The target was a DUF551 domain-containing protein from Oscillospiraceae.

Target sequence: MDWIKCTDRMPPDMEPVMVTVRVNDGGKQTWVDARYNPEYKEWEQLADAVGDYWEGLGKDYEVTHWMPYPEPAED

Starting antibody Fv, numbered sequentially along each chain: VH: EVQLVESGGGLVKPGGSLRLSCAASGYTNKPYVIHWVRQAPGKGLEWIGYINMFSGETHYNEKFKTRFTISVDKAKNSAYLQMNSLRAEDTAVYYCTRSGVTRGILFYWGQGTLVTVSS VL: DIQMTQSPSSLSASVGDRVTITCRASEDIYNRLAWYQQKPGKVPKLLIYDASRLRTGVPSRFSGTGSGTDYTLTISSLQPEDVATYFCQQFEELPATFGQGTKLEIK

Backbone model:
């Protein structure tokens, strides 16, 4: 499956997805634990996996593309 | 697992200076913020300020802005609180705490380090 | 700055009682409110964020409600280990501000 541009189509709200993030210092990264939160109107990262705590990325990070998690492998 | 360890507390005379350290452990390439919060004996919590550990951007409570400076050593994954012109009312346990970059929810706390300002 | 006022400053209750603690903000904080528990001699720990979301691992007897300027922490059936000072904190704007704390004791 290919990356989907956020400008073309957004994922379902609150659904964790994989993302491409542009970093303010010119780099880019792949994150496996991001979601869009419509209450805060922003993308979130999983900041505390134990507590299932999600929080925004701030101005230094921009999500440009997303991809859904693959389905679990079949036996 | 994320751990925060404060150090550098101790006894200092009024007018003195002290530098506190907050060593953060646990790898991440994602952004986070370290806050400094203090608690005077038998009192409530008071927010001092924060530093973005990636960008170095700071924000201060105006009460402390002229006397306290927050800095980061990204290579050591550590934040610092430089306290100058200390007064007796600065006697408190000083905590470092961690949040993400857009919301100040303090989901990790260190054990604190005691600063006593006394003649 | 947004001032946070907790009520009551202290209370005593019996094991099994329903306990409520209130927190009032000086202006709307849009559910950007956290509750912390600080047991005697311990560091604060997060119980609830976004006014009503329970942090994983926090007992279900704790709950948060409210909106606008008025928020409530409830313990549905008080247990001996709930002896602590409880603080609310707004995270709507800087500077972060806390309520003055509510000291809860078992009578």
């Amino acid at each position: 499956m290919d990356w989907i541009k956020c400008t073309d189509r957004m994922p379902p709200d609150m659904e964790p997805v994989m993302v491409t993030v542009r970093v303010n210092d010119g780099g880019k990264q792949t994150w496996v634990d991001a979601r869009y939160n419509p209450e805060y109107k922003e993308w979130e990262q999983l900041a505390d996996a134990v507590g299932d705590y999600w929080e925004g990325l701030g101005k230094d990070y921009e999500v440009t593309h997303w991809m859904p998690y693959p389905e679990p492998a079949e036996d | 697992e994320v751990q925060l360890v404060e150090s550098g507390g101790g006894l200092v005379k009024p007018g003195g200076s002290l530098r506190l350290s907050c060593a953060a452990s646990g790898y991440t390439n994602k952004p986070y913020v370290i806050h400094w919060v203090r608690q005077a004996p038998g009192k409530g919590l008071e927010w001092i300020g924060y530093i973005n550990m990636f960008s170095g951007e700071t924000h201060y409570n105006e009460k402390f802005k002229t006397r306290f400076t927050i800095s980061v050593d990204k290579a050591k994954n550590s934040a610092y609180l430089q306290m100058n012109s200390l007064r007796a009312e600065d006697t408190a346990v000083y905590y470092c705490t961690r949040s993400g970059v857009t919301r100040g929810i303090l989901f990790y706390w260190g054990q604190g380090t005691l600063v006593t300002v006394s003649s | 700055d947004i001032q946070m006022t907790q009520s009551p400053s202290s209370l005593s209750a019996s094991v099994g009682d329903r306990v409520t603690i209130t927190c009032r903000a000086s202006e709307d904080i849009y559910n950007r409110l956290a509750w912390y528990q600080q047991k005697p001699g311990k560091v604060p720990k997060l119980l609830i964020y976004d006014a009503s979301r329970l942090r994983t691992g926090v007992p279900s007897r704790f709950s948060g409600t409210g909106s606008g300027t008025d928020y409530t922490l409830t313990i549905s059936s008080l247990q001996p280990e709930d002896v602590a000072t409880y603080f609310c904190q707004q995270f709507e704007e800087l500077p972060a501000t806390f309520g003055q704390g509510t000291k809860l004791e078992i009578k």

All structures and outcomes were computed from structure predictions, and none was measured in an assay.

## Round 1

VH N52M/E57R/R103N changed two CDR-H2 residues and one in CDR-H3. N52 had grazed target D60, E57 had paired with target K59, and R103 had formed salt bridges with target E42 and E44. Predicted affinity fell. No reliable pose emerged, but losing these complementary charges was a plausible cause.

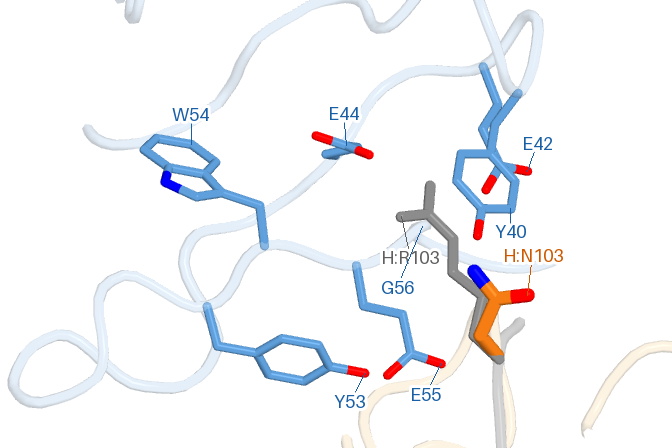
VH R103N overlaid on the earlier pose near target Y40, E42 and E44, with the old side chain gray, the new one orange and target residues blue. The close-ups each come from a single predicted structure, whose polar contacts are dashed; the text counts only contacts that most of the models share.

## Round 2

VL R32F/F91V replaced a CDR-L1 arginine lying against target Y40 and a CDR-L3 phenylalanine that just reached it. Predicted affinity was essentially unchanged. The pose was uncertain, so this only hinted that neither side chain was essential.

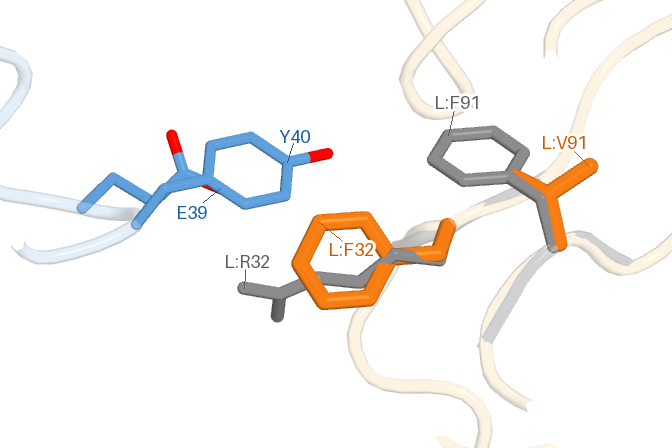
VL R32F/F91V overlaid on the earlier pose near target E39 and Y40.

## Round 3

VH S99K/R103N/F107N lay entirely in CDR-H3, where S99 had brushed target E55, R103 had bridged target E42 and E44, and F107 had rested on target Y53. Predicted affinity dropped, and the complex could not be modelled reliably. The added lysine may have been no substitute for the lost arginine and aromatic ring.

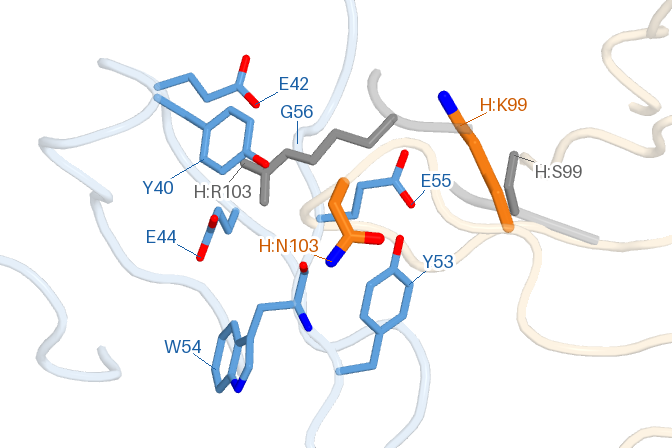
VH S99K/R103N overlaid on the earlier pose near target E42, E44 and E55.

## Round 4

VH T102V/F107D was combined with VL R55G. VH T102 had hydrogen-bonded to target E42, E55 and G56, VH F107 had contacted target Y53, and VL R55 had skimmed target D48. Predicted affinity fell. The pose was unresolved, but valine lacks threonine's hydroxyl, and aspartate probably suited this acidic surface poorly.

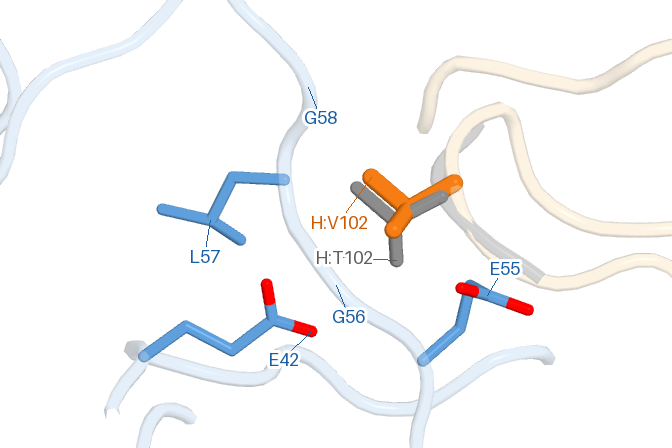
VH T102V with target E42, E55 and G56.

## Round 5

VH N29L and VL F91M altered peripheral residues, the first lightly touching target Q29, W31 and Y61, the second target Y40. The result was a fall in predicted affinity. No dependable pose was obtained, and the faint original contacts did not explain the loss.

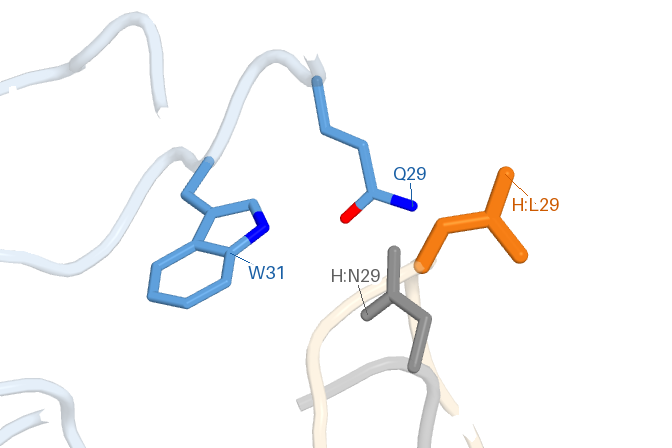
VH N29L with target Q29 and W31.

## Round 6

VH S99Y/F107Y placed tyrosines where serine had grazed target E55 and phenylalanine had packed against target Y53. Predicted affinity declined. Both substitutions added bulk, so crowding in CDR-H3 was possible, although the pose was too uncertain to show it.

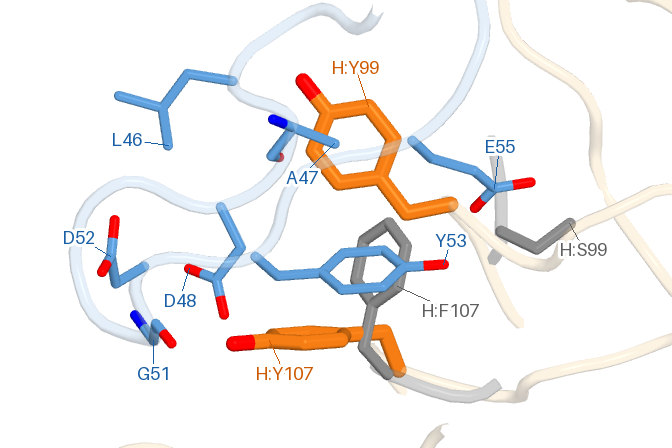
VH S99Y/F107Y overlaid on the earlier pose near target D48, Y53 and E55.

## Round 7

VH Y108S and VL R55I both concerned target D48, which the tyrosine had packed against and hydrogen-bonded to, and the arginine had only brushed. Predicted affinity held level. VH S108 made no stable contact, VL I55 grazed target G51, and VH F54 lost target D60 and Y61. A new backbone hydrogen bond between VL T56 and target G51 may have offset the losses.

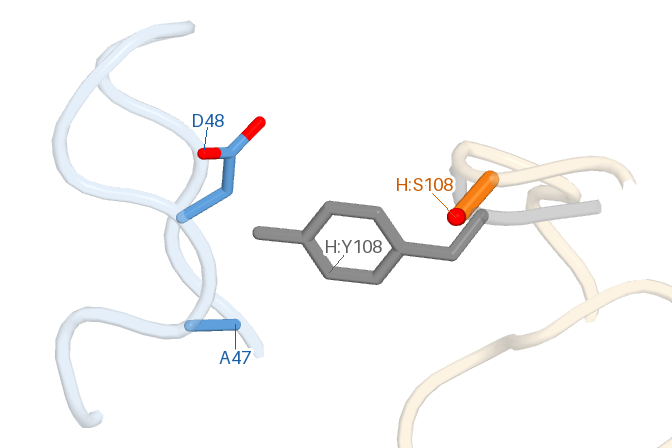
VH Y108S with target A47 and D48.

## Round 8

VH G100S was combined with VL Y49I/F91W. VH G100 had made a backbone hydrogen bond to target E55. Framework residue VL Y49 had contacted target Y53 and the D52 backbone, while VL F91 had just reached target Y40. Predicted affinity fell, with no trustworthy pose. CDR-H3 may have needed glycine's small size, though either VL substitution could also have been responsible.

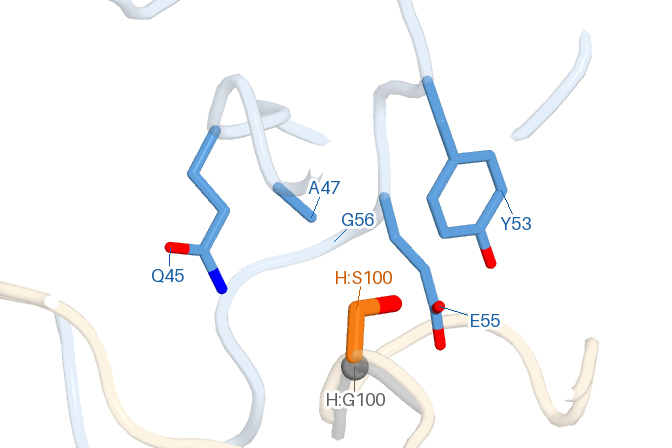
VH G100S overlaid on the earlier pose near target Y53, E55 and G56.

## Round 9

VL R32D/E92L replaced the arginine against target Y40 and a CDR-L3 glutamate with no lasting target contact. There was no appreciable change in predicted affinity. Neither new residue engaged the target, but the pose shifted: VH F54 exchanged target D60 and Y61 for Q29, and VH V101 reached target Y61. Gains and losses apparently balanced.

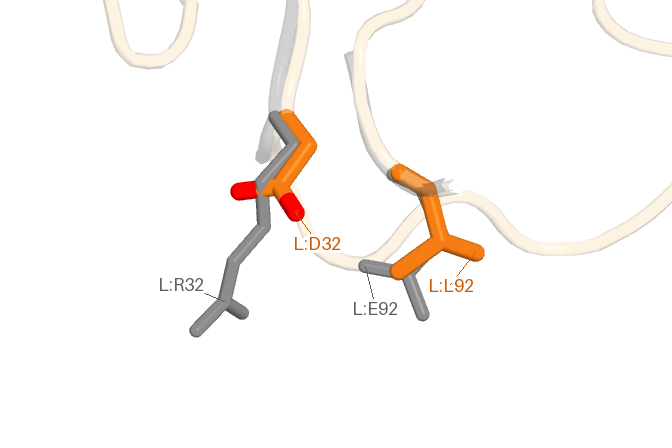
VL R32D/E92L with the old binder overlaid on the new pose and no target residue close enough to draw.

## Round 10

VL R32I/F91S again changed the two residues beside target Y40. Predicted affinity decreased, and the pose was unreliable. Since other replacements of VL R32 had been tolerated, the small, polar serine at VL 91 was a possible cause, but it was not tested alone.

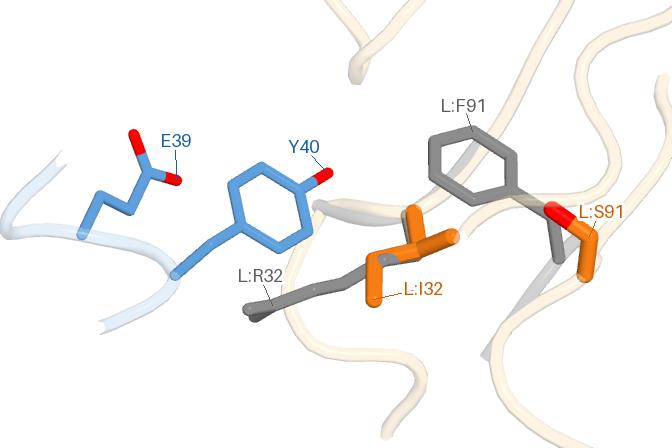
VL R32I/F91S overlaid on the earlier pose near target E39 and Y40.

## Round 11

VH R103I/F107L put aliphatic side chains in place of the arginine paired with target E42 and E44 and the ring against target Y53. Predicted affinity fell, again without a credible pose. Every variant altering either position had lost ground, suggesting that the charge and ring mattered, although neither was changed in isolation.

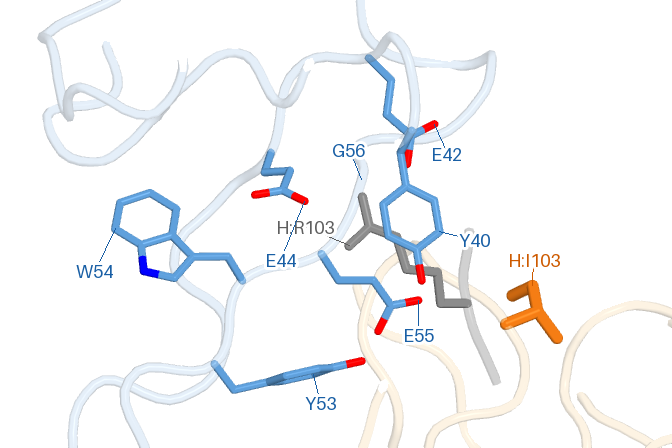
VH R103I overlaid on the earlier pose near target Y40, E42 and E44.

## Round 12

VH K30I/P31S/I105T spanned CDR-H1 and CDR-H3. K30 and P31 had packed against target W31 and Q45, K30 had also formed a salt bridge with target D33, and I105 had contacted target Y53. Predicted affinity went down. The pose remained undetermined, but losing proline's rigidity or the nonpolar contact of VH I105 could have contributed.

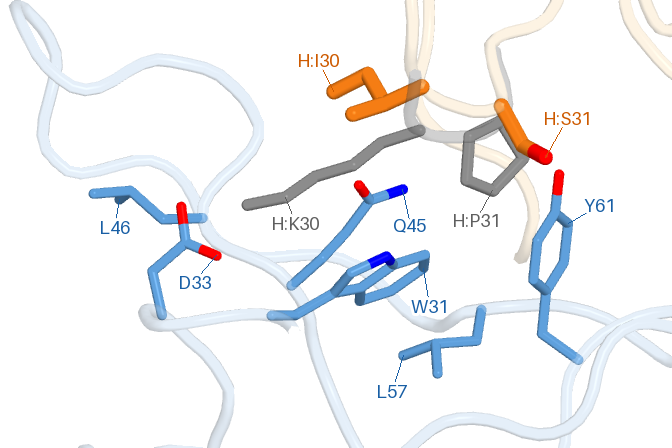
VH K30I/P31S overlaid on the earlier pose near target W31, D33 and Q45.

## Round 13

VH K30I was paired with VL Y49H/A96L. The lysine had contacted target W31, D33 and Q45, the tyrosine target D52 and Y53, and the alanine nothing consistently. Predicted affinity rose, and this variant replaced the starting Fv as the best design so far.

In a shifted pose, VH I30 packed against target D33 and L46, VL H49 retained target Y53, and VL L96 stayed off the target. VH Y27 gained target A49, VH F54 reached target Q29, and VH N52 hydrogen-bonded to target Y61. The new packing may have outweighed the lost salt bridge to target D33, but the opposite outcome with VH K30I in round 12 showed that its companions mattered.

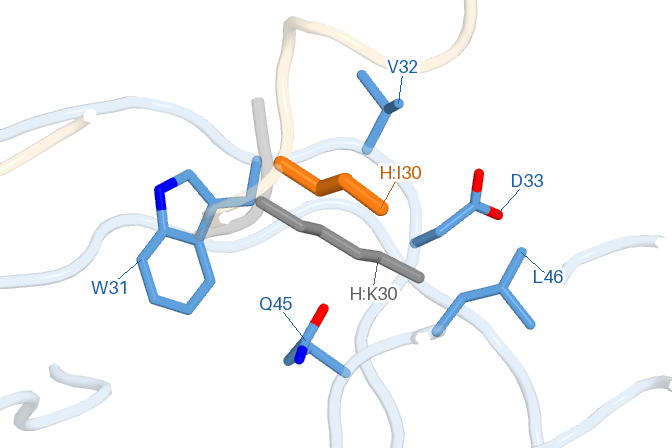
VH K30I near target W31, D33 and L46, with the old binder overlaid on the new pose.

## Round 14

VH F54L and VL R53T changed a CDR-H2 ring lying against target Q29, W31 and Y61 and a CDR-L2 arginine against target Y53. Predicted affinity increased, and both were carried forward.

VH L54 kept only target Q29, and VL T53 made no stable contact. However, VH V101 gained target W31, VH T102 gained target Y61, and VH E57 no longer sat near the like-charged target D60. The smaller leucine may have made room for CDR-H3, although the two substitutions were not separated.

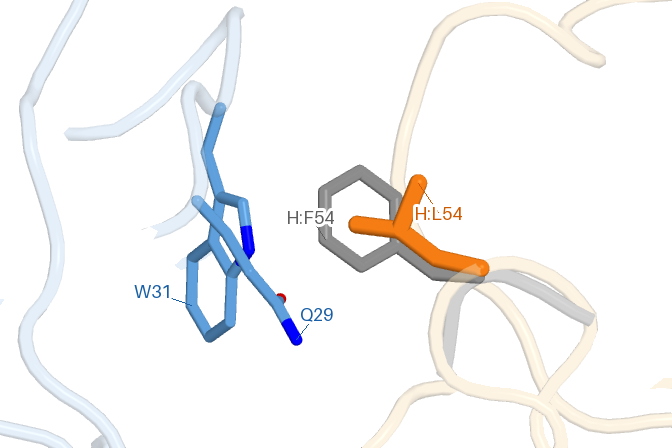
VH F54L with target Q29 and W31.

## Round 15

VH I30N and VL H49Y replaced the isoleucine against target V32, D33 and L46 and the histidine against target Y53. Relative to the best design so far, predicted affinity fell. VH N30 hydrogen-bonded to the backbone of target V32 and D33 but lost L46, while VL Y49 still contacted target Y53. VH P31 and F107 lost target Q45 and A47, respectively. The polar contacts seemingly did not repay the lost packing.

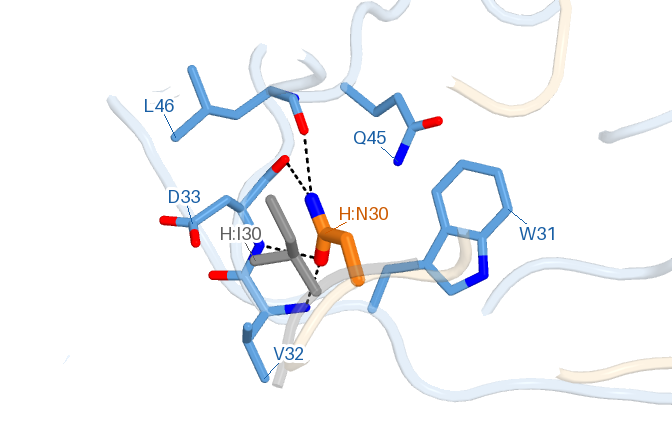
VH I30N with target V32, D33 and L46.

## Round 16

VH N52F/S55D altered CDR-H2 residues that had only brushed target Y61 and Q29, respectively. Predicted affinity rose sharply, making this the best design so far.

VH F52 packed against target W31, and VH D55 hydrogen-bonded to target Q29. VH V101 gained target Q45 and Y61, including a backbone hydrogen bond to the latter, as VH T102 withdrew from target G56, L57 and Y61. Aromatic packing on the tryptophan and an acceptor for the glutamine amide offered a likely joint explanation.

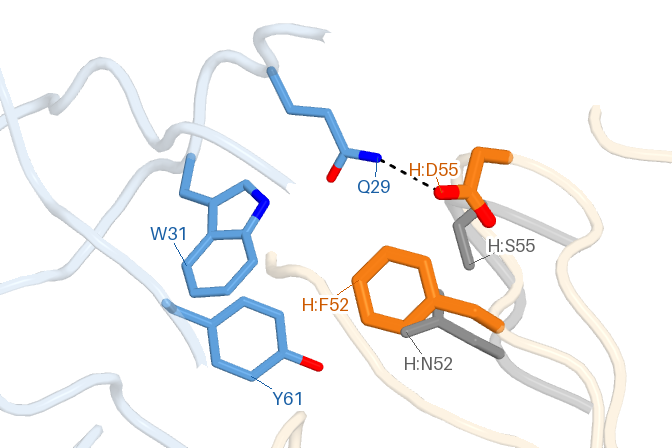
VH N52F/S55D with target Q29, W31 and Y61.

## Round 17

VH Y27H/G100V replaced a CDR-H1 tyrosine against target A49 and the glycine grazing target A47 and E55. Predicted affinity fell steeply, and no reliable pose remained. Together with round 8, this suggested little tolerance for a side chain at VH 100, though weaker packing by histidine could have contributed.

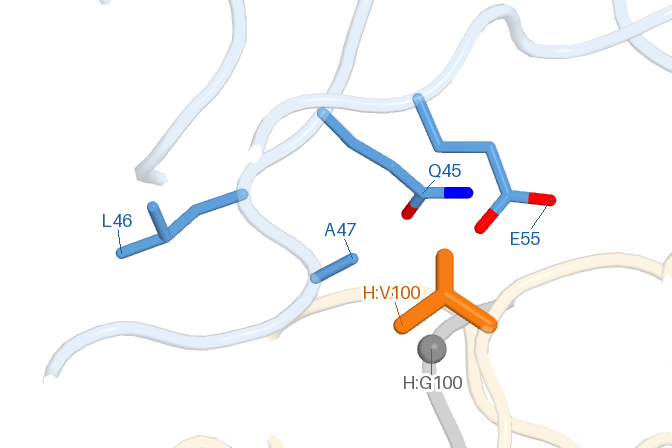
VH G100V with target Q45, A47 and E55.

## Round 18

VH V101L/I105L changed a valine nestled against target W31, Q45 and Y61 and an isoleucine lightly touching target Y53 and E55. A large fall in predicted affinity followed. VH L105 packed against target Y53, but VH L101 lost both its packing and its backbone hydrogen bond with target Y61, and VH F52 moved from target W31 to Y61. The longer side chain at VH 101 may have disrupted a closely fitted cluster.

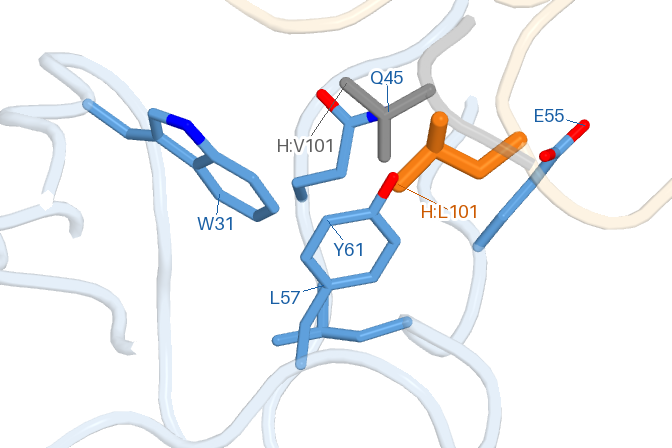
VH V101L with target W31, Q45 and Y61.

## Final design and target preferences

The best design overall came from round 16 and carried VH K30I/N52F/F54L/S55D and VL Y49H/R53T/A96L. Its interface was modelled with confidence, and its predicted affinity was far above that of the starting Fv.

Final sequence: VH: EVQLVESGGGLVKPGGSLRLSCAASGYTNIPYVIHWVRQAPGKGLEWIGYIFMLDGETHYNEKFKTRFTISVDKAKNSAYLQMNSLRAEDTAVYYCTRSGVTRGILFYWGQGTLVTVSS VL: DIQMTQSPSSLSASVGDRVTITCRASEDIYNRLAWYQQKPGKVPKLLIHDASTLRTGVPSRFSGTGSGTDYTLTISSLQPEDVATYFCQQFEELPLTFGQGTKLEIK

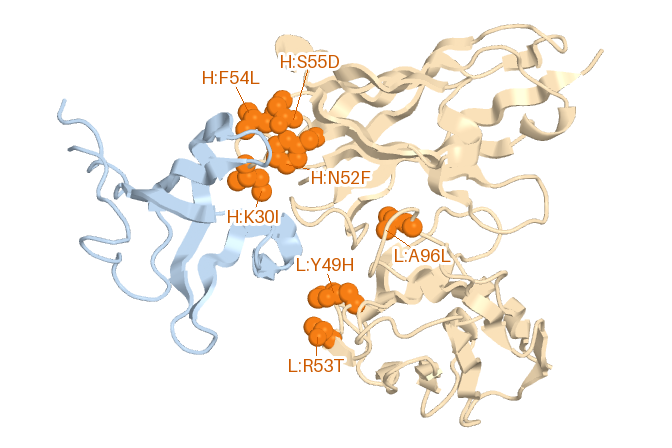
The whole final complex, with the target pale blue, the binder pale orange and side chains differing from the start as orange spheres.

The predictions favored close nonpolar packing around target W31, Q45 and Y61, supplied by proline at VH 31, phenylalanine at VH 52 and a compact valine at VH 101. Nearby, they favored isoleucine at VH 30 against target L46, and leucine at VH 54 with a hydrogen-bond acceptor at VH 55 beside target Q29.

Rings at VH 27, VH 107 and VL 49 covered target A47 to A49 and Y53. The target's acidic residues were met by hydrogen-bonding groups or positive charge: E55 by VH T102, D60 by VH R103, which had left its original partners, and D48 by VH Y108 and VL R55, although that pair had been replaceable in the starting Fv.

The predictions argued against adding a side chain at VH 100, enlarging VH 101, placing asparagine at VH 30, or replacing VH R103 or F107. Because substitutions were always made in groups, each single-position preference remained an inference.